Side-chain changes in a minibinder against a Dabb family protein from Opitutae

The site considered here, on a Dabb family protein from Opitutae, posed a problem of mixed chemistry. Its largely helical surface placed charged and polar side chains among aliphatic and aromatic ones, so a binder had to cover nonpolar surface without leaving buried polar groups unpaired.

Target sequence: MFVHTVLFHLKKDLPNDAIYEFESALNSLKAITVSRSTYIGTVAETKDRPVVRSDYTYNLTILFDDIEGHNQYQVDPLHKAFVAQCSKYWTHIEIIDSD

Starting sequence of the 94-residue minibinder: GVAIFRYRANDAEALERVAEEARRRLGERILYLNVYSANSPKSLTAKLLKPNDAIVFIYVYLAAADEAERELDRIFEEAVRRYGLTPLRRRRVQ

Computed backbone of the complex, before any changes:
Amino acid sequence: MFVHTVLFHLKKDLPNDAIYEFESALNSLKAITVSRSTYIGTVAETKDRPVVRSDYTYNLTILFDDIEGHNQYQVDPLHKAFVAQCSKYWTHIEIIDSD
Amino acid sequence: GVAIFRYRANDAEALERVAEEARRRLGERILYLNVYSANSPKSLTAKLLKPNDAIVFIYVYLAAADEAERELDRIFEEAVRRYGLTPLRRRRVQ
Repeated sequence: MFVHTVLFHLKKDLPNDAIYEFESALNSLKAITVSRSTYIGTVAETKDRPVVRSDYTYNLTILFDDIEGHNQYQVDPLHKAFVAQCSKYWTHIEIIDSD
Repeated sequence: GVAIFRYRANDAEALERVAEEARRRLGERILYLNVYSANSPKSLTAKLLKPNDAIVFIYVYLAAADEAERELDRIFEEAVRRYGLTPLRRRRVQ
């Protein structure tokens, strides 16, 4: 099992159209067949604690069978289209990869 | 490459019918297709944005080829006439 988590920090004051486009593009990643599961969320409302990461916009978490699945995902045409379409909307991302 | 097309309307049922037609006519050339409503309870965007009128989009992710793109344009042109939809700008990536 290889687990790939990305926290997207979107630019403040994006127009609504950019947010619609970003969420649609995130969901398009679910069509990449090498992934076992894909989960997309926004910050959950929980008790405010210093150890909780709550300053991101979207969480993308993908499960792969192994690192080769992850590497195939990275070069998939839908992934390339997502980056090309959406990278202008974030200030930065944070990636957590584990196996 | 991938071409991405977006169409906006105020009629989700009409866009779902367009989605069915596109899947039927283009088949496996459609890599991904989503009819997206900003006011849907399933939408994560609702947590980030103010409520809007019932704005609905269709996003089509197409394996890029000139013939497939022209056919998709024809499908949308037919939908404008058939359902009285307002034409929207489309956007292409790559």

All structures and binding effects were computed, not measured, and may be mistaken. Each candidate carried a change to the binder and was compared with its parent, the best design up to that point.

(1) Modelling of V2N against the target placed it far below the parent. Val2, on the binder's first strand, had rested against target Pro77 and Ala81. With asparagine, no reliable bound arrangement was obtained, so new contacts could not be assigned. A polar amide was presumably a poor match for this nonpolar patch.

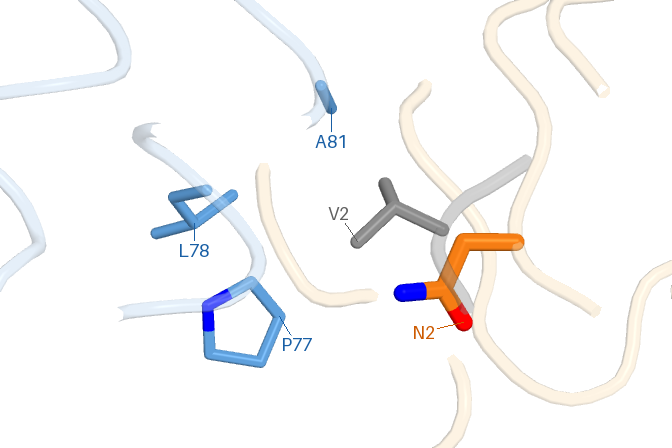
V2N beside target Pro77, Leu78 and Ala81, with the old side chain gray, the new one orange and target residues blue. Each close-up shows one of several predicted models, with close polar atoms joined by dashes; some don't hold up in repeat predictions, and the text doesn't count them.

(2) Predicted affinity for the I55P variant went up. Ile55, in a binder loop, had made no persistent target contact, whereas proline lay against target Tyr20. Packing between the rings, or a stiffer loop, may have outweighed the loss of binder Arg6's salt bridge to target Asp17 and of packing on target Thr57 and Glu21. This candidate became the parent.

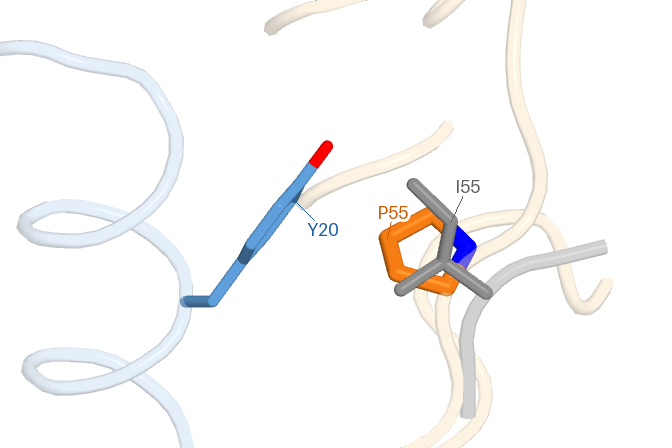
I55P shown with target Tyr20.

(3) What Y59N produced was tighter predicted binding. On the binder's third strand, Tyr59 had packed against target Ser24; asparagine hydrogen-bonded to it instead. A small amide plausibly suited the serine hydroxyl better, although other shifts may have contributed: binder Arg89 replaced Arg6 as the salt-bridge partner of target Glu21, and binder Tyr36 gained a hydrogen bond to target Glu23. The change was carried forward with I55P.

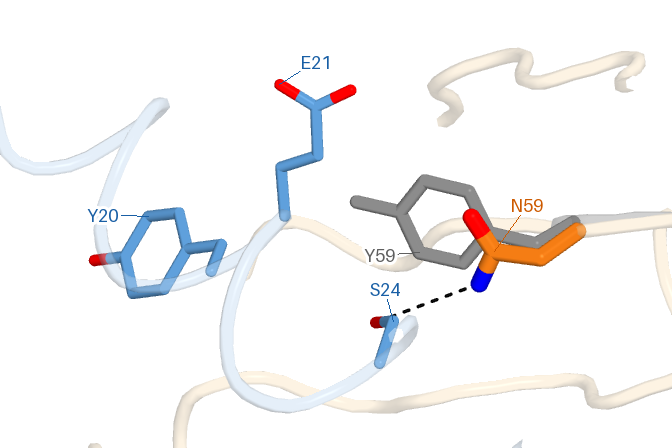
Y59N shown with target Tyr20, Glu21 and Ser24.

(4) The computed result for D53L was weaker binding. Asp53, in a binder loop, had only grazed target Tyr20, and leucine found no lasting partner. Binder Leu48 gained packing on target Thr57, so the contacts did not explain the decline.

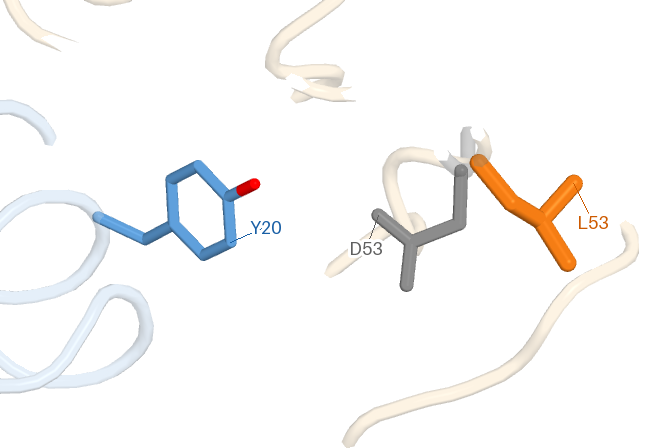
D53L shown with target Tyr20.

(5) For predicted binding, A38R was harmful. Ala38, in a binder loop, had sat against target Tyr20; arginine kept that contact and added a hydrogen bond to it. However, binder Tyr36, Thr45 and Lys47 lost packing on target Glu23, Ile19 and Thr42, respectively, suggesting that the larger side chain disturbed the surrounding fit.

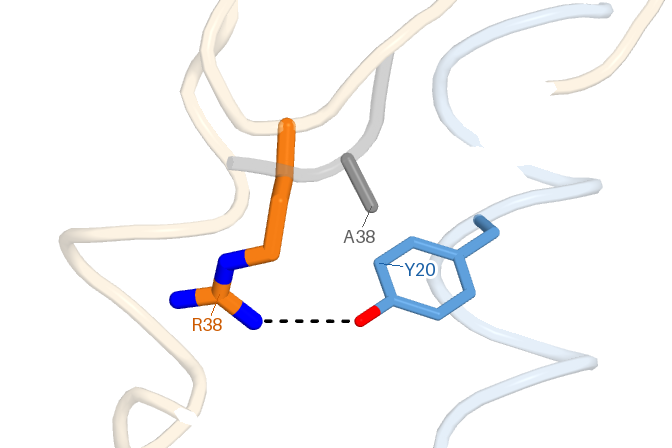
A38R shown with target Tyr20.

(6) Relative to the parent, the K47T variant reduced modelled binding. From the binder's second helix, Lys47 had reached a target loop, packing against Thr42 and hydrogen-bonding to it and to the Val43 backbone. Threonine, probably too short to span the gap, held no steady contact. Binder Leu44 also lost packing on target Glu23.

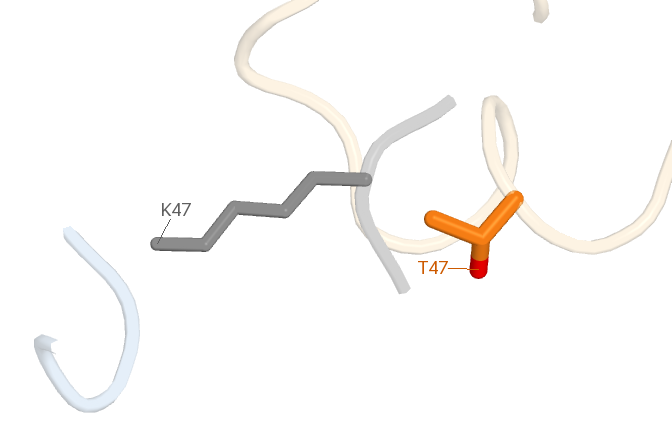
K47T with the old binder laid onto the new pose and no target residue near enough to draw.

(7) Computation placed I4N far below the parent. Ile4, on the binder's first strand, had packed against target Gln85, and asparagine exchanged that packing for a hydrogen bond. Binder Val93 gained contact with the same glutamine, but binder Arg91 lost its packing and hydrogen bond to target Ala84. The new bond may not have repaid the cost of stripping water from an amide.

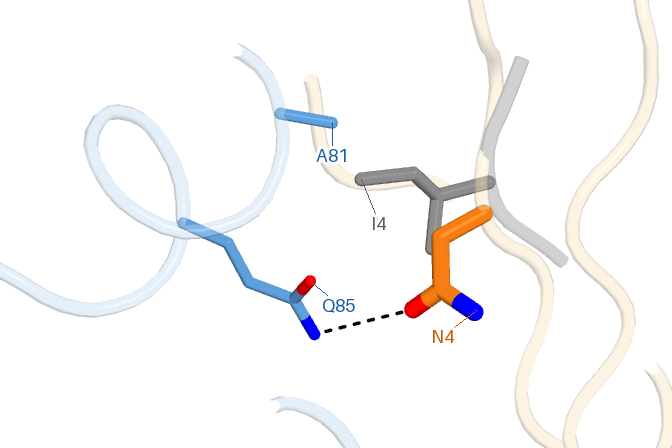
I4N shown with target Ala81 and Gln85.

(8) Predicted affinity rose for the T45A variant. Thr45, in the binder's second helix, had contacted target Ile19, Tyr20 and Glu23. Alanine retained only the Tyr20 packing and the hydrogen bond from its own backbone to Glu23. Reduced contact did not explain the gain, though alanine's greater preference for helices might. The parent now carried I55P+Y59N+T45A.

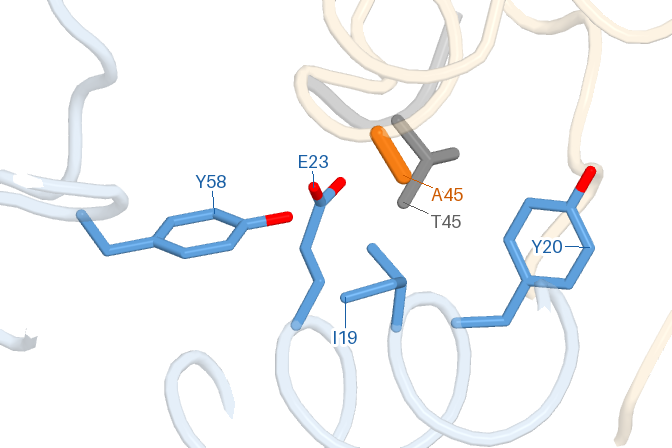
T45A shown with target Ile19, Tyr20, Glu23 and Tyr58.

(9) What V2W produced was much weaker predicted binding. Binder Val2 had fitted against target Pro77, Leu78 and Ala81, of which tryptophan kept only Ala81. Binder Arg91 and Val93 also lost packing, on target Ala84 and Ala81 respectively. Together with V2N, this suggested that the position needed a side chain both compact and nonpolar.

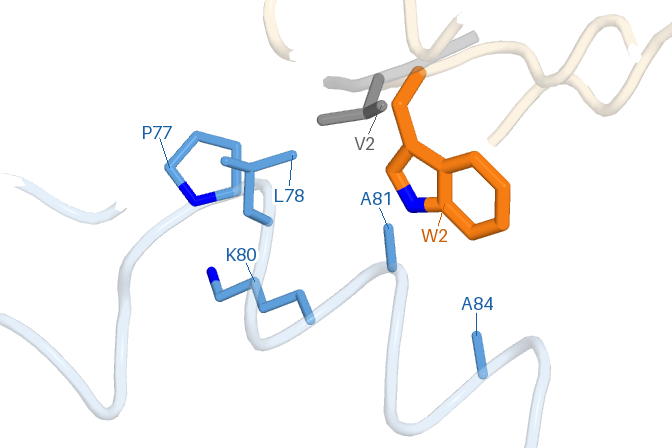
V2W shown with target Pro77, Leu78, Lys80, Ala81 and Ala84.

(10) Weaker binding was computed for K47I. Binder Lys47's hydrogen bonds to target Thr42 and the Val43 backbone disappeared, and isoleucine established nothing in their place. Binder Tyr36 and Tyr61 lost packing on target Tyr20 and Gln85, respectively. Like threonine, isoleucine lacked the reach and terminal amino group that this target loop apparently favored.

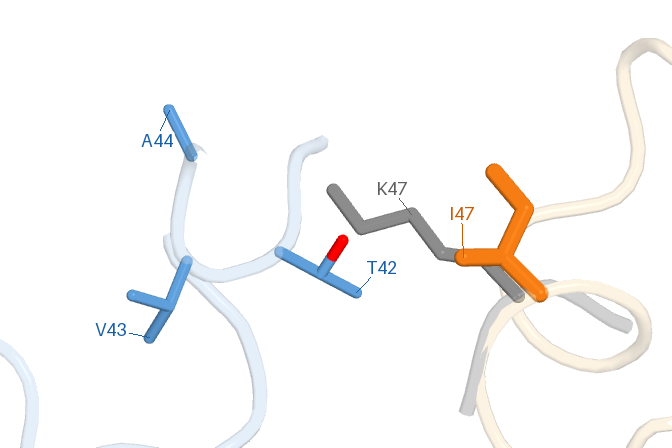
K47I shown with target Thr42, Val43 and Ala44.

(11) For modelled binding, R6H was very harmful. Arg6, on the binder's first strand, had lain against target Glu21, which histidine scarcely reached; binder Tyr61 also lost packing on target Gln85. Although Arg6 formed no salt bridge in this parent, its length and positive charge may have suited the acidic surroundings.

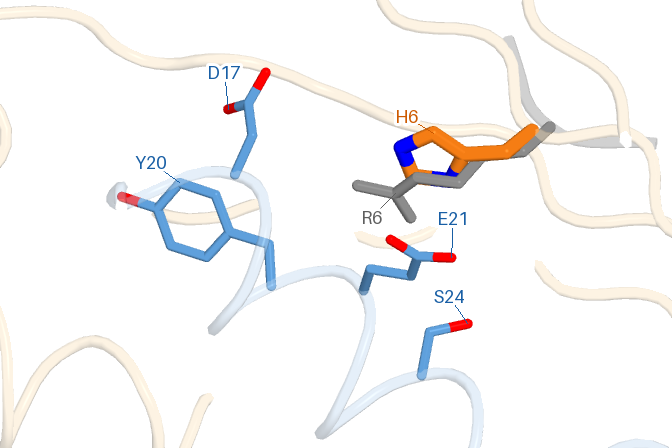
R6H shown with target Asp17, Tyr20, Glu21 and Ser24.

(12) Compared with the parent, the L31I variant lowered predicted binding. On the binder's second strand, both isomers touched target Leu78, but binder Tyr61 lost packing on target Gln85. Branching closer to the backbone may have altered the fit, though the contacts offered little explanation.

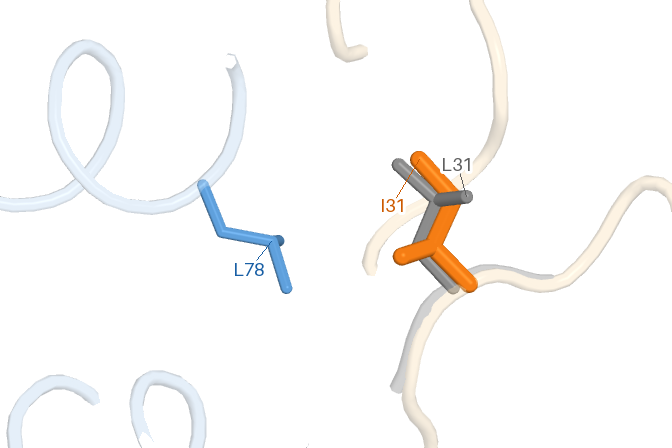
L31I shown with target Leu78.

(13) Modelling ranked Y32I far below the parent. Tyr32, on the binder's second strand, had covered target Asn27, Ser28 and Ala31. Isoleucine gave up Asn27 and touched target Leu78 instead, while binder Tyr61 again lost packing on target Gln85. A broad ring with a polar tip probably matched this partly polar stretch of helix better.

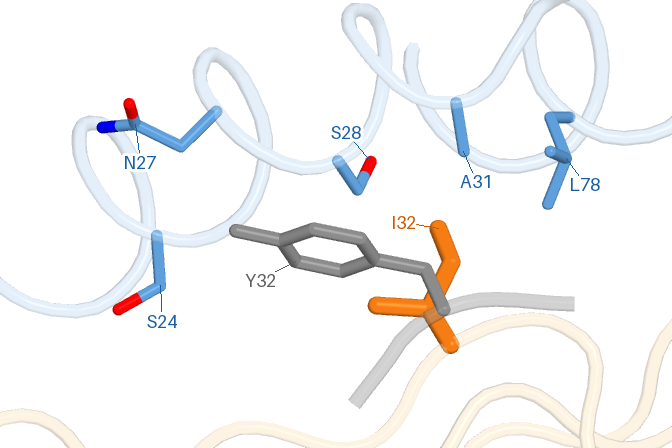
Y32I shown with target Ser24, Asn27, Ser28, Ala31 and Leu78.

(14) Predicted affinity for the Y61L variant fell sharply. From the binder's third strand, Tyr61 had contacted target Ser28, Leu78 and Gln85, hydrogen-bonding to the glutamine. Leucine kept only Leu78. New contacts from binder Tyr36 to target Ser24 and binder Ser43 to target Glu23 apparently could not make up for the lost polar partners.

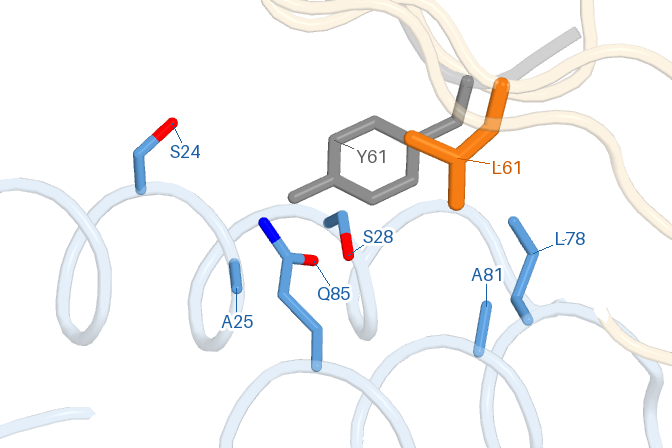
Y61L shown with target Ser24, Ala25, Ser28, Leu78, Ala81 and Gln85.

(15) What S43N produced was weaker computed binding. At this binder loop position, serine and asparagine alike only brushed target Glu23, so the effect was probably indirect. Binder Leu48 and Lys50 gained contacts, but binder Tyr36 lost its hydrogen bond to target Glu23, and binder Leu44 and Ala45 lost packing on target Thr42 and Tyr20, respectively.

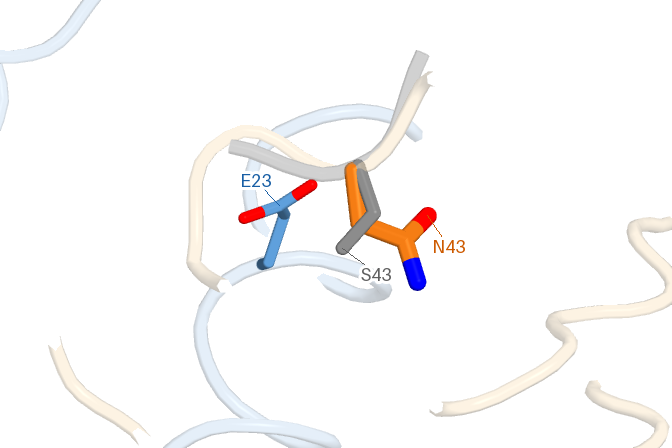
S43N shown with target Glu23.

(16) Essentially unaltered binding was computed for Y61R. Arginine preserved binder Tyr61's packing on target Ser28 and Leu78 and its hydrogen bond to Gln85, adding contact with target Ala25 and a hydrogen bond to Ser28. Set beside Y61L, this implied that reach and hydrogen bonding mattered more than aromaticity. The parent was retained.

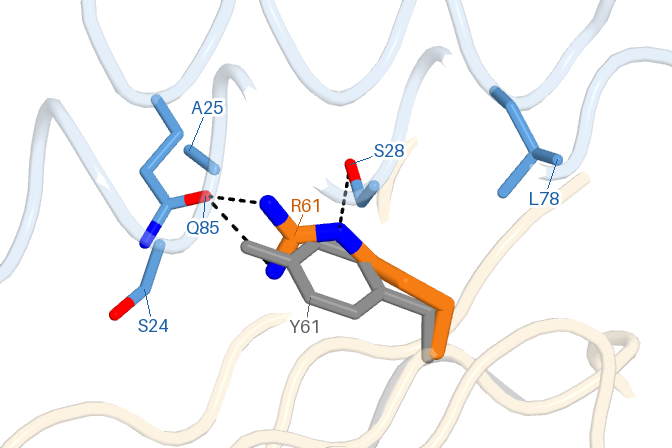
Y61R shown with target Ser24, Ala25, Ser28, Leu78 and Gln85.

The best design of the series was I55P+Y59N+T45A, which had a confidently modelled interface and was predicted to bind far better than the starting design.

Final sequence: GVAIFRYRANDAEALERVAEEARRRLGERILYLNVYSANSPKSLAAKLLKPNDAPVFINVYLAAADEAERELDRIFEEAVRRYGLTPLRRRRVQ

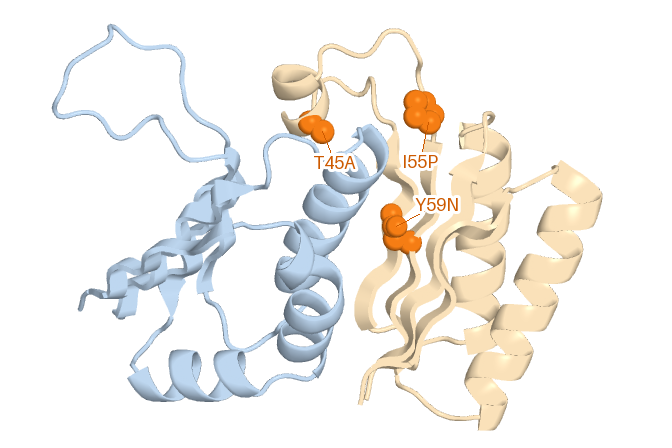
The final complex, with the target pale blue, the binder pale orange and side chains that differ from the start as orange spheres.

Overall, the predictions favored a binder that matched the target patch by patch. Along the target helix from Pro77 to Gln85, they preferred aliphatic binder residues of particular shape: Val2, Ile4 and Leu31. Around target Ser28 they preferred large side chains with polar ends, namely binder Tyr32 and tyrosine or arginine at position 61. Target Tyr20 was best served by compact binder residues, Ala38, Ala45 and Pro55, while binder Asn59, Lys47 and Arg6 suited target Ser24, the Thr42 loop and Glu21, respectively. Binder Tyr36, Leu44, Leu48, Leu49, Phe57, Arg89, Arg91 and Val93 completed the interface but were not varied.

On the binder, the predictions disfavored asparagine at positions 2 and 4, bulk at 2 and 38, isoleucine at 31, and shorter side chains at 6, 32, 47 and 61. They also disfavored the replacements tried for Ser43 and Asp53, although neither residue made much contact with the target. A new hydrogen bond was not in itself a sign of better predicted binding, particularly when it came with lost packing elsewhere.